# Mutating a minibinder against an RWD domain-containing protein

The starting design is a 78-residue helical minibinder that rests its first and third helices on the target, an RWD domain-containing protein from Protostomia. All structures and effects described here come from computation, not experiment.

Target sequence: MACLARLKEDIRVLETAFPRVHNRFQVLTATVDELTCRFIGRNGEKFDVQANITETYPQTAPIWFSDSEDASTLGIVGELANTKPEQFNILYQTKLLIEGYADSMI

Starting design: NNNPPPGTPAGRRRRRRIRRLQRQMIAAAIKVVRNLDYLSPARVAEILRRLQELEDEMGGMSKAEFKRQFKAIMGMAA

Structure prediction before any mutation:
């Protein structure tokens, strides 16, 4: 129904699924404007990614980016720009992130 | 946060990081908008033009102003 109401619900679901104590993927901060998430590699290495959330969520995709210089992180984040409208919700987007890191054998 | 002064090496490194992130955001937005099948070519062209203008002007604007303008442009894709 309303973009903001949908976003707030999706944030709540996401934070419940991936608390800061989660051993592989953590939502570090979440607002209606921005997400910061962390993937924990098998060796404990941390890979941080961020998303700018548009006011037309989920009609437009979140815009993901990372301050990391890790090539796998930048590649995985770049692939999210190629998603289709049915995949634009942040629950599906973070699933794709987690799968990307798993596929890169991190 | 205690941002380092802009004239210091740490301040210059921070500024370069911010610009790198902003360029990533613009590049990703271009890909997203081109994949929105419901937008007319004219609408896509207008959004891409606005993103290019933002990239050209971002060096002289604050992070907050960049964010406001980026959000406004992406709202055109609704």
């Amino acid at each position: 129904m309303a973009c903001l109401a949908r976003l707030k619900e999706d944030i709540r679901v996401l934070e419940t699924a991936f608390p800061r104590v989660h051993n592989r993927f953590q939502v570090l901060t979440a607002t209606v404007d921005e997400l910061t998430c962390r993937f924990i590699g098998r060796n404990g290495e941390k890979f941080d990614v961020q998303a700018n959330i548009t006011e037309t969520y989920p009609q437009t995709a979140p815009i993901w980016f990372s301050d990391s210089e890790d090539a796998s992180t930048l590649g995985i984040v770049g692939e999210l720009a190629n998603t289709k409208p049915e995949q634009f919700n942040i629950l599906y987007q973070t699933k794709l992130l987690i799968e990307g890191y798993a596929d890169s054998m991190i | 946060n205690n941002n380092p002064p802009p004239g210091t090496p740490a301040g210059r490194r921070r500024r370069r990081r911010i610009r790198r992130l902003q360029r990533q955001m613009i590049a990703a937005a271009i890909k997203v908008v081109r994949n929105l099948d419901y937008l007319s070519p004219a609408r896509v062209a207008e959004i891409l033009r606005r993103l290019q203008e933002l990239e050209d002007e971002m060096g002289g604007m604050s992070k907050a102003e960049f964010k406001r303008q980026f959000k406004a442009i992406m709202g055109m894709a609704a």

In helix 1, binder Leu21, Met25 and Val32 cover a largely hydrophobic target patch formed by Ala61, Ile63 and Phe65, while binder Arg17 and Arg20 form salt bridges with target Asp67. Helix 3 sets Phe70 against target Asn52 and Ile63, and two lysines against target Asp33. Each round mutates the binder and is judged against the best design so far.

## Round 1: K31Y

Problem: What happens when Lys31 in helix 1 becomes tyrosine?

Solution: The design ranks far lower. Lysine rests on target Ala81, whereas tyrosine yields no reliable pose. A broad, rigid ring may fit poorly against this target helix.

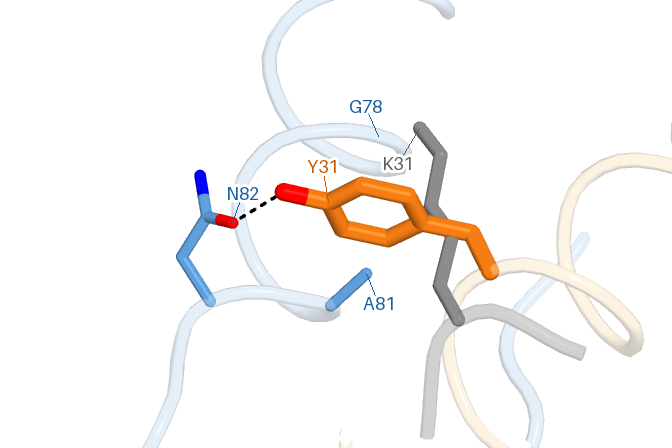
K31Y near target Gly78, Ala81 and Asn82, with the old side chain gray, the new one orange and target residues blue. Here and below, any dashes link polar atoms that lie close in one sampled model; some don't hold up in repeat predictions, and the text doesn't count them.

## Round 2: A78P

Problem: How does proline fare in place of the terminal Ala78?

Solution: The ranking is essentially unchanged, so alanine stays. Both residues lie against target Thr56, and stiffening the chain's end appears to add nothing.

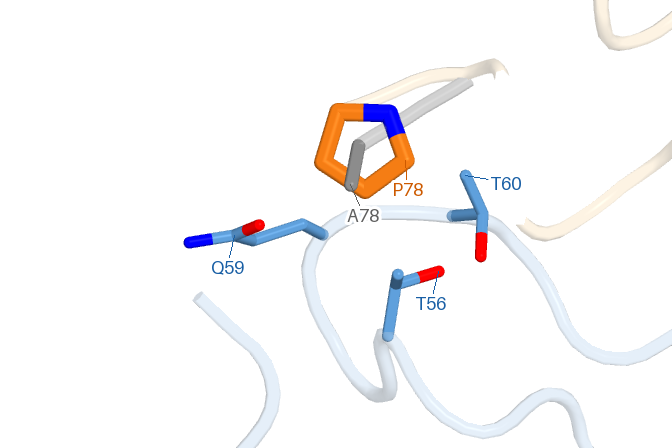
A78P beside target Thr56, Gln59 and Thr60.

## Round 3: Y38R

Problem: What does arginine do in place of the loop residue Tyr38?

Solution: It comes out ahead in the prediction and is kept. Tyrosine only grazes target Gln59 and Thr60. Arginine lies against Gln59 and hydrogen-bonds to its backbone and to Thr60, so a long, flexible donor seems to suit this polar loop. Binder Asn35 also gains a hydrogen bond to the backbone of target Ala81, though binder Ala78 leaves target Thr56.

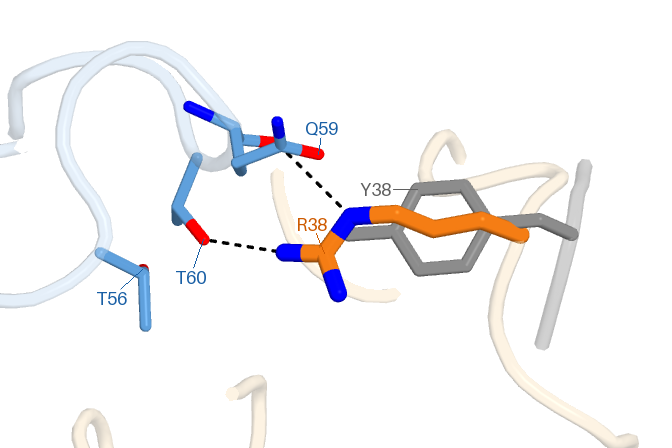
Y38R with target Thr56, Gln59 and Thr60.

## Round 4: M25A

Problem: What follows from shortening Met25 in helix 1 to alanine?

Solution: The modelled interface deteriorates sharply. Alanine still touches target Phe65, but binder Gln24 loses its hold on target Phe65 and Ser66, and binder Arg20 its salt bridge to target Asp67. Methionine probably fills space in a way that seats the surrounding helix.

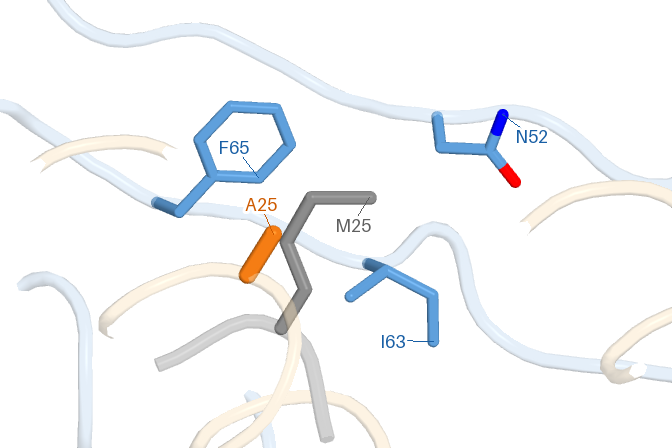
M25A facing target Asn52, Ile63 and Phe65.

## Round 5: R17Y

Problem: How does the design respond to tyrosine at Arg17 in helix 1?

Solution: It underperforms badly in silico. Tyrosine touches target Asp67 but cannot form arginine's salt bridge. Binder Arg20 loses its own bridge there, and binder Gln24 comes off target Phe65, suggesting that the ring disturbs its neighbours.

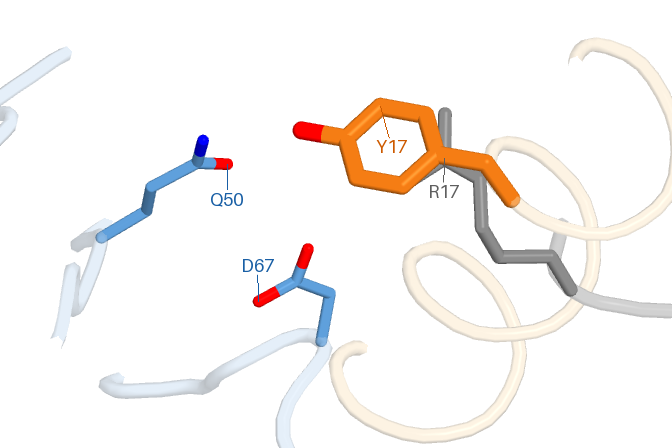
R17Y near target Gln50 and Asp67.

## Round 6: R17Q

Problem: What about glutamine at the same position?

Solution: The prediction comes out about level, and arginine stays. Glutamine merely brushes target Asp67, so this salt bridge appears dispensable, perhaps because binder Arg20 still pairs with the aspartate.

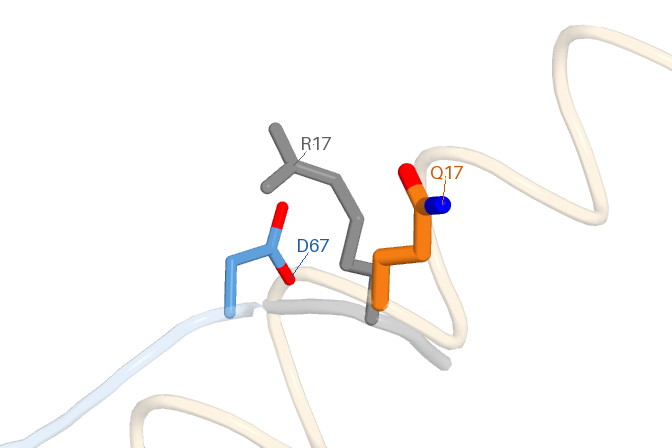
R17Q beside target Asp67.

## Round 7: L21F

Problem: What happens when Leu21 in helix 1 becomes phenylalanine?

Solution: The mutant falls far behind in the prediction. Leucine sits against target Ser66 and Asp67, but with phenylalanine the binder cannot be placed dependably. An inflexible aromatic group may be awkward on this polar edge.

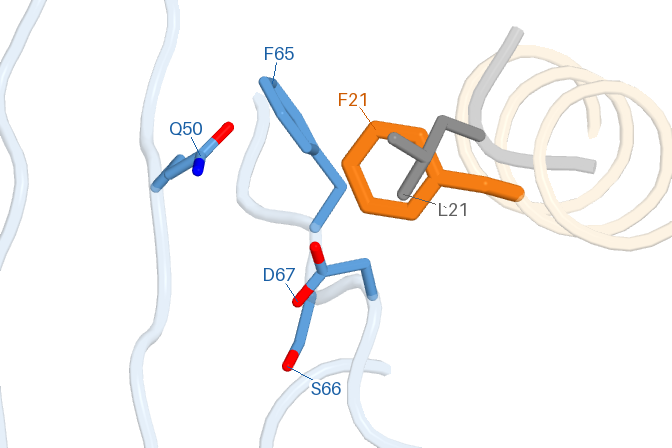
L21F among target Gln50, Phe65, Ser66 and Asp67.

## Round 8: L36E

Problem: How does glutamate compare with the loop residue Leu36?

Solution: The two rank about equally, and leucine remains. Leucine contacts target Thr60 and Phe88, while glutamate only skims Pro85 and Phe88. Binder Arg38 shifts toward target Pro85 and binder Ala78 regains target Thr56, which may offset the lost packing.

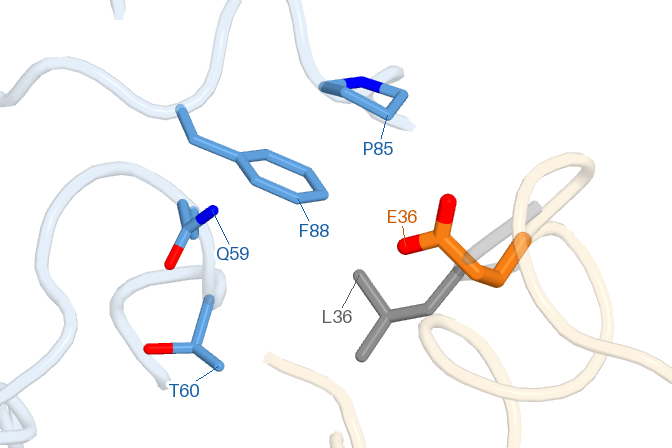
L36E with target Gln59, Thr60, Pro85 and Phe88.

## Round 9: A28K

Problem: What is the effect of lysine at Ala28 in helix 1?

Solution: The design ranks lower. Alanine sits lightly by target Ile63, Trp64 and Ala81. Lysine reaches Val77 and Gly78 instead, and binder Arg38 loses its packing against target Gln59. These uncharged surroundings probably offer little to a long, charged side chain.

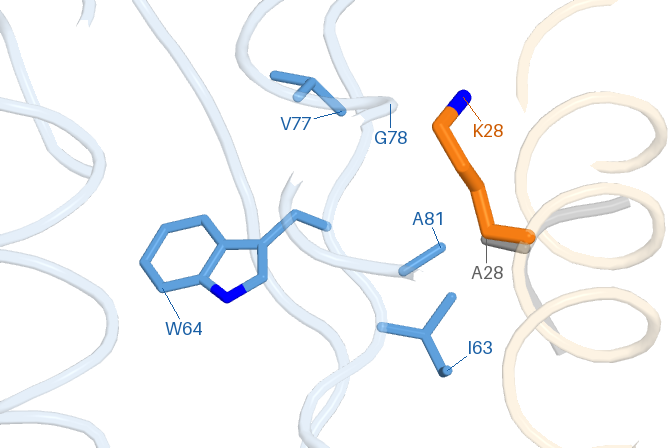
A28K among target Ile63, Trp64, Val77, Gly78 and Ala81.

## Round 10: R17F

Problem: How does phenylalanine fare at Arg17?

Solution: It underperforms in silico. The ring rests on target Asp67 without a salt bridge, and binder Arg20 trades its own bridge for a hydrogen bond to the backbone of target Ser68. Since glutamine is tolerated, the likely trouble is an aromatic ring beside the aspartate.

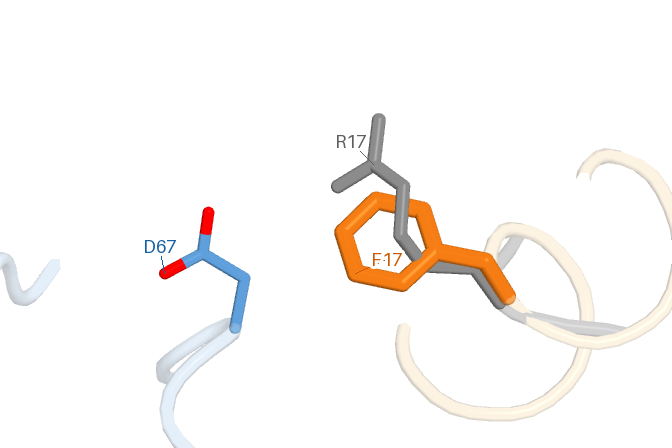
R17F next to target Asp67.

## Round 11: Q24Y

Problem: What does replacing Gln24 in helix 1 with tyrosine do?

Solution: The modelled interface deteriorates greatly. Glutamine both lies on target Phe65 and hydrogen-bonds to the backbone of Ser66. Tyrosine gives up both to touch target Leu74, apparently a poor exchange.

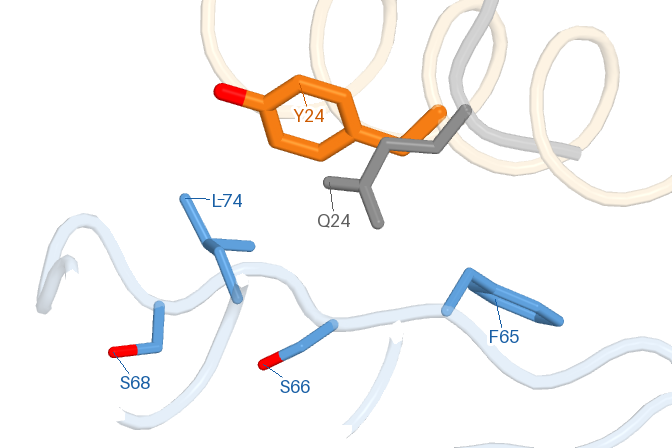
Q24Y with target Phe65, Ser66, Ser68 and Leu74.

## Round 12: K67Y

Problem: What happens when Lys67 in helix 3 becomes tyrosine?

Solution: It comes out behind in the prediction. Lysine forms salt bridges with target Asp33 and Glu34, whereas tyrosine finds no lasting contact, so this acidic pair seems to favor a positive partner. Binder Arg38 also loses its hydrogen bond to target Thr60.

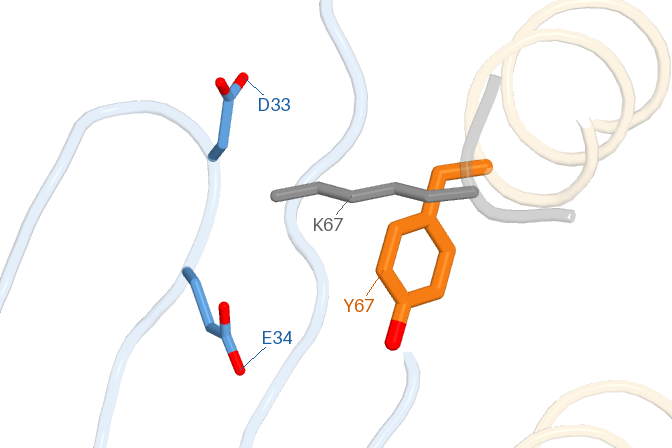
K67Y opposite target Asp33 and Glu34.

## Round 13: L21R

Problem: How does arginine compare with Leu21?

Solution: It outperforms leucine in silico and joins Y38R in the best design so far. Where leucine only leans on target Ser66 and Asp67, arginine packs against Phe65 and forms a salt bridge with Asp67. A flexible stem with a charged tip plausibly suits this boundary between aromatic and acidic surfaces. The gain comes despite binder Arg20 and Lys67 losing bridges to target Asp67 and Glu34, respectively.

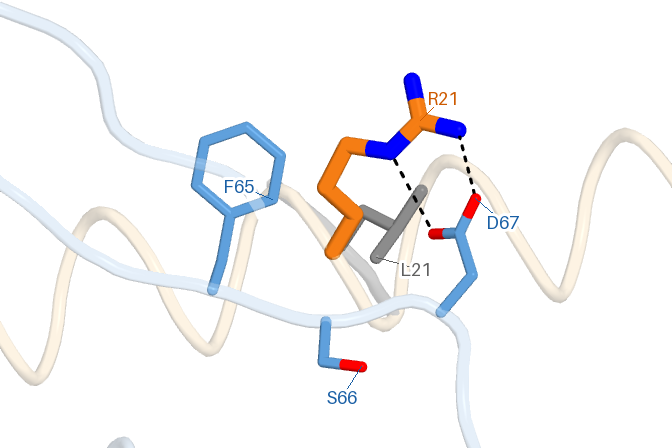
L21R with target Phe65, Ser66 and Asp67.

## Round 14: M25F

Problem: What does phenylalanine do at Met25?

Solution: The design ranks much lower. Methionine spans target Asn52, Ile63 and Phe65, while the mutant gives no trustworthy pose. The ring may adapt less readily to this surface.

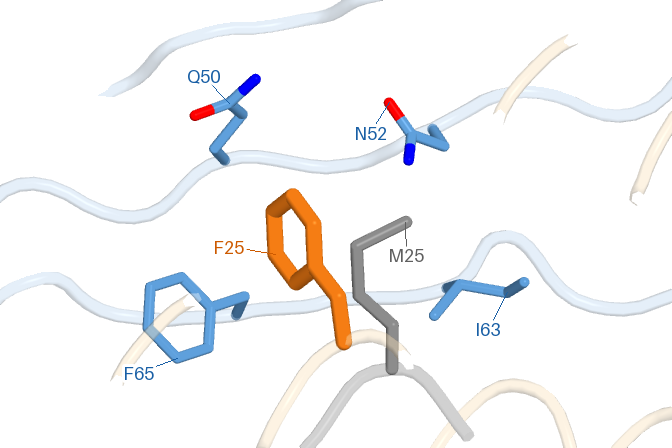
M25F facing target Gln50, Asn52, Ile63 and Phe65.

## Round 15: K71N

Problem: What follows from changing Lys71 in helix 3 to asparagine?

Solution: The modelled interface improves greatly, and the mutation is carried forward. Lysine, by now salt-bridged to target Glu55, gives way to a side chain that hydrogen-bonds to target Asn52 and nestles against Thr54. Binder Lys67 gains a hydrogen bond to the backbone of target Asp33, although binder Val32 comes off target Ile63. The short amide may let helix 3 settle more snugly.

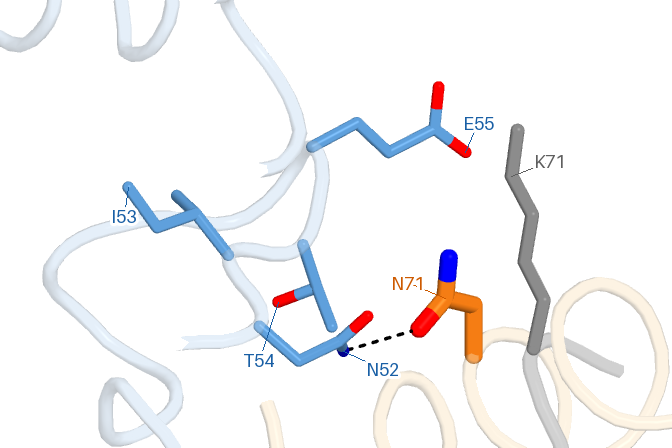
K71N near target Asn52, Ile53, Thr54 and Glu55.

## Round 16: M25F

Problem: How does phenylalanine at Met25 fare with Asn71 in place?

Solution: It ranks lower than the best design so far. The ring now reaches the same target residues as methionine, but binder Lys67 and Phe70 both lose contact with target Asn52. Its bulk may nudge helix 3 aside.

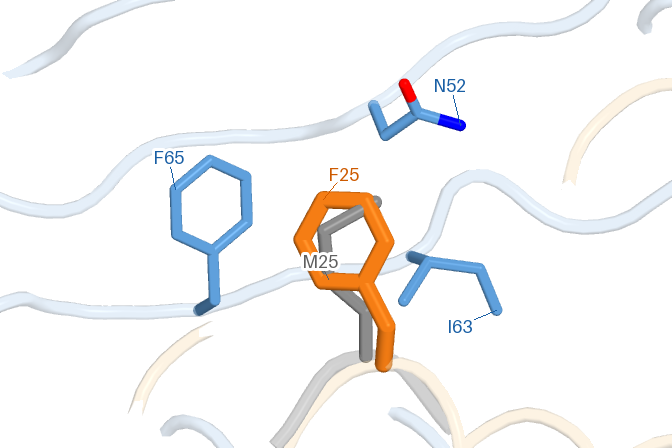
M25F against target Asn52, Ile63 and Phe65.

## Round 17: M25I

Problem: What about isoleucine at Met25?

Solution: It comes out far behind in the prediction. Isoleucine keeps target Ile63 and Phe65 but misses Asn52, and binder Asn71 leaves target Thr54. Hydrophobicity alone seems insufficient without methionine's unbranched reach.

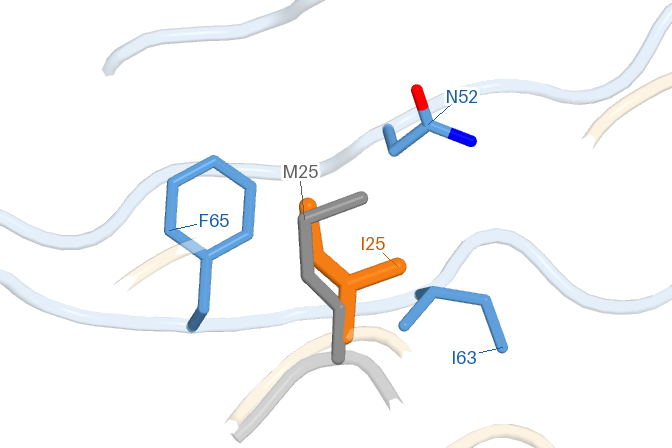
M25I with target Asn52, Ile63 and Phe65.

## Round 18: M25Q

Problem: How does glutamine perform at Met25?

Solution: It underperforms heavily in silico. Of methionine's target partners only Phe65 remains, and binder Gln24 loses target Phe65 and Ser66. Glutamine has a similar length, so its polar amide is the likely mismatch on this hydrophobic patch.

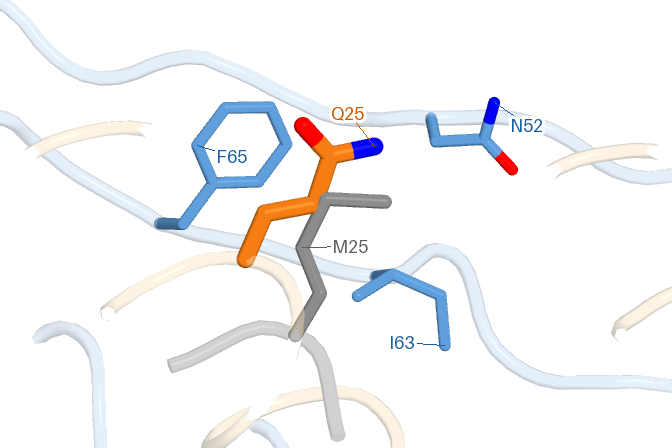
M25Q beside target Asn52, Ile63 and Phe65.

## Round 19: K31Q

Problem: What does glutamine do in place of Lys31?

Solution: The ranking holds about steady, so lysine stays. Glutamine preserves the contact with target Ala81 and adds a hydrogen bond to Asn82, without evident benefit. Flexibility seems to matter more here than charge.

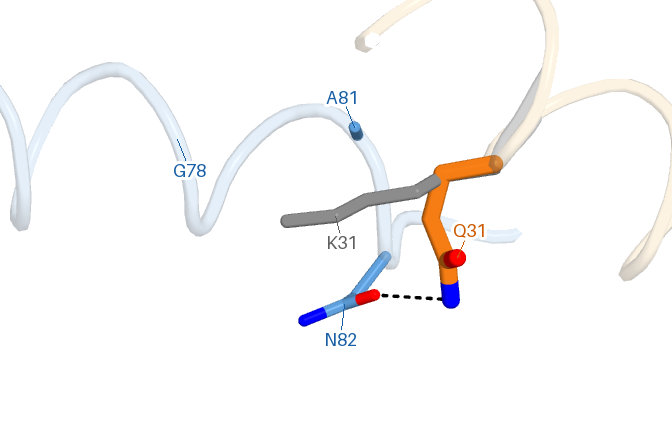
K31Q near target Gly78, Ala81 and Asn82.

## The resulting design

The best design overall combines Y38R, L21R and K71N. It ranks far higher than the start, and its interface is predicted with confidence.

Final design: NNNPPPGTPAGRRRRRRIRRRQRQMIAAAIKVVRNLDRLSPARVAEILRRLQELEDEMGGMSKAEFKRQFNAIMGMAA

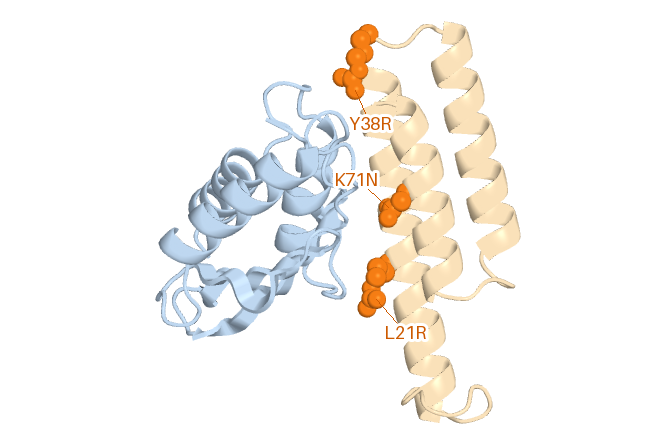
The whole final complex, with the target pale blue, the binder pale orange and side chains that differ from the start as orange spheres.

## What this target wants

At the centre, the predictions favor binder Met25 over target Asn52, Ile63 and Phe65, ahead of every smaller, branched, aromatic or polar replacement tried. Beside it, they favor Gln24 bonding to the target's Ser66 backbone, Arg21 linking target Phe65 and Asp67, and a small residue at position 28.

Around this core, the preferred binder residues match polar target surfaces: Arg38 at the Gln59 loop, Lys67 at Asp33 and Glu34, and the short amide of Asn71 at Asn52 and Thr54. Binder positions 17 and 31 accept glutamine, 36 accepts glutamate and 78 accepts proline, all without predicted gain.

The clearest thing to avoid is a new aromatic ring, which ranks lower at each binder position tested: 17, 21, 24, 25, 31 and 67.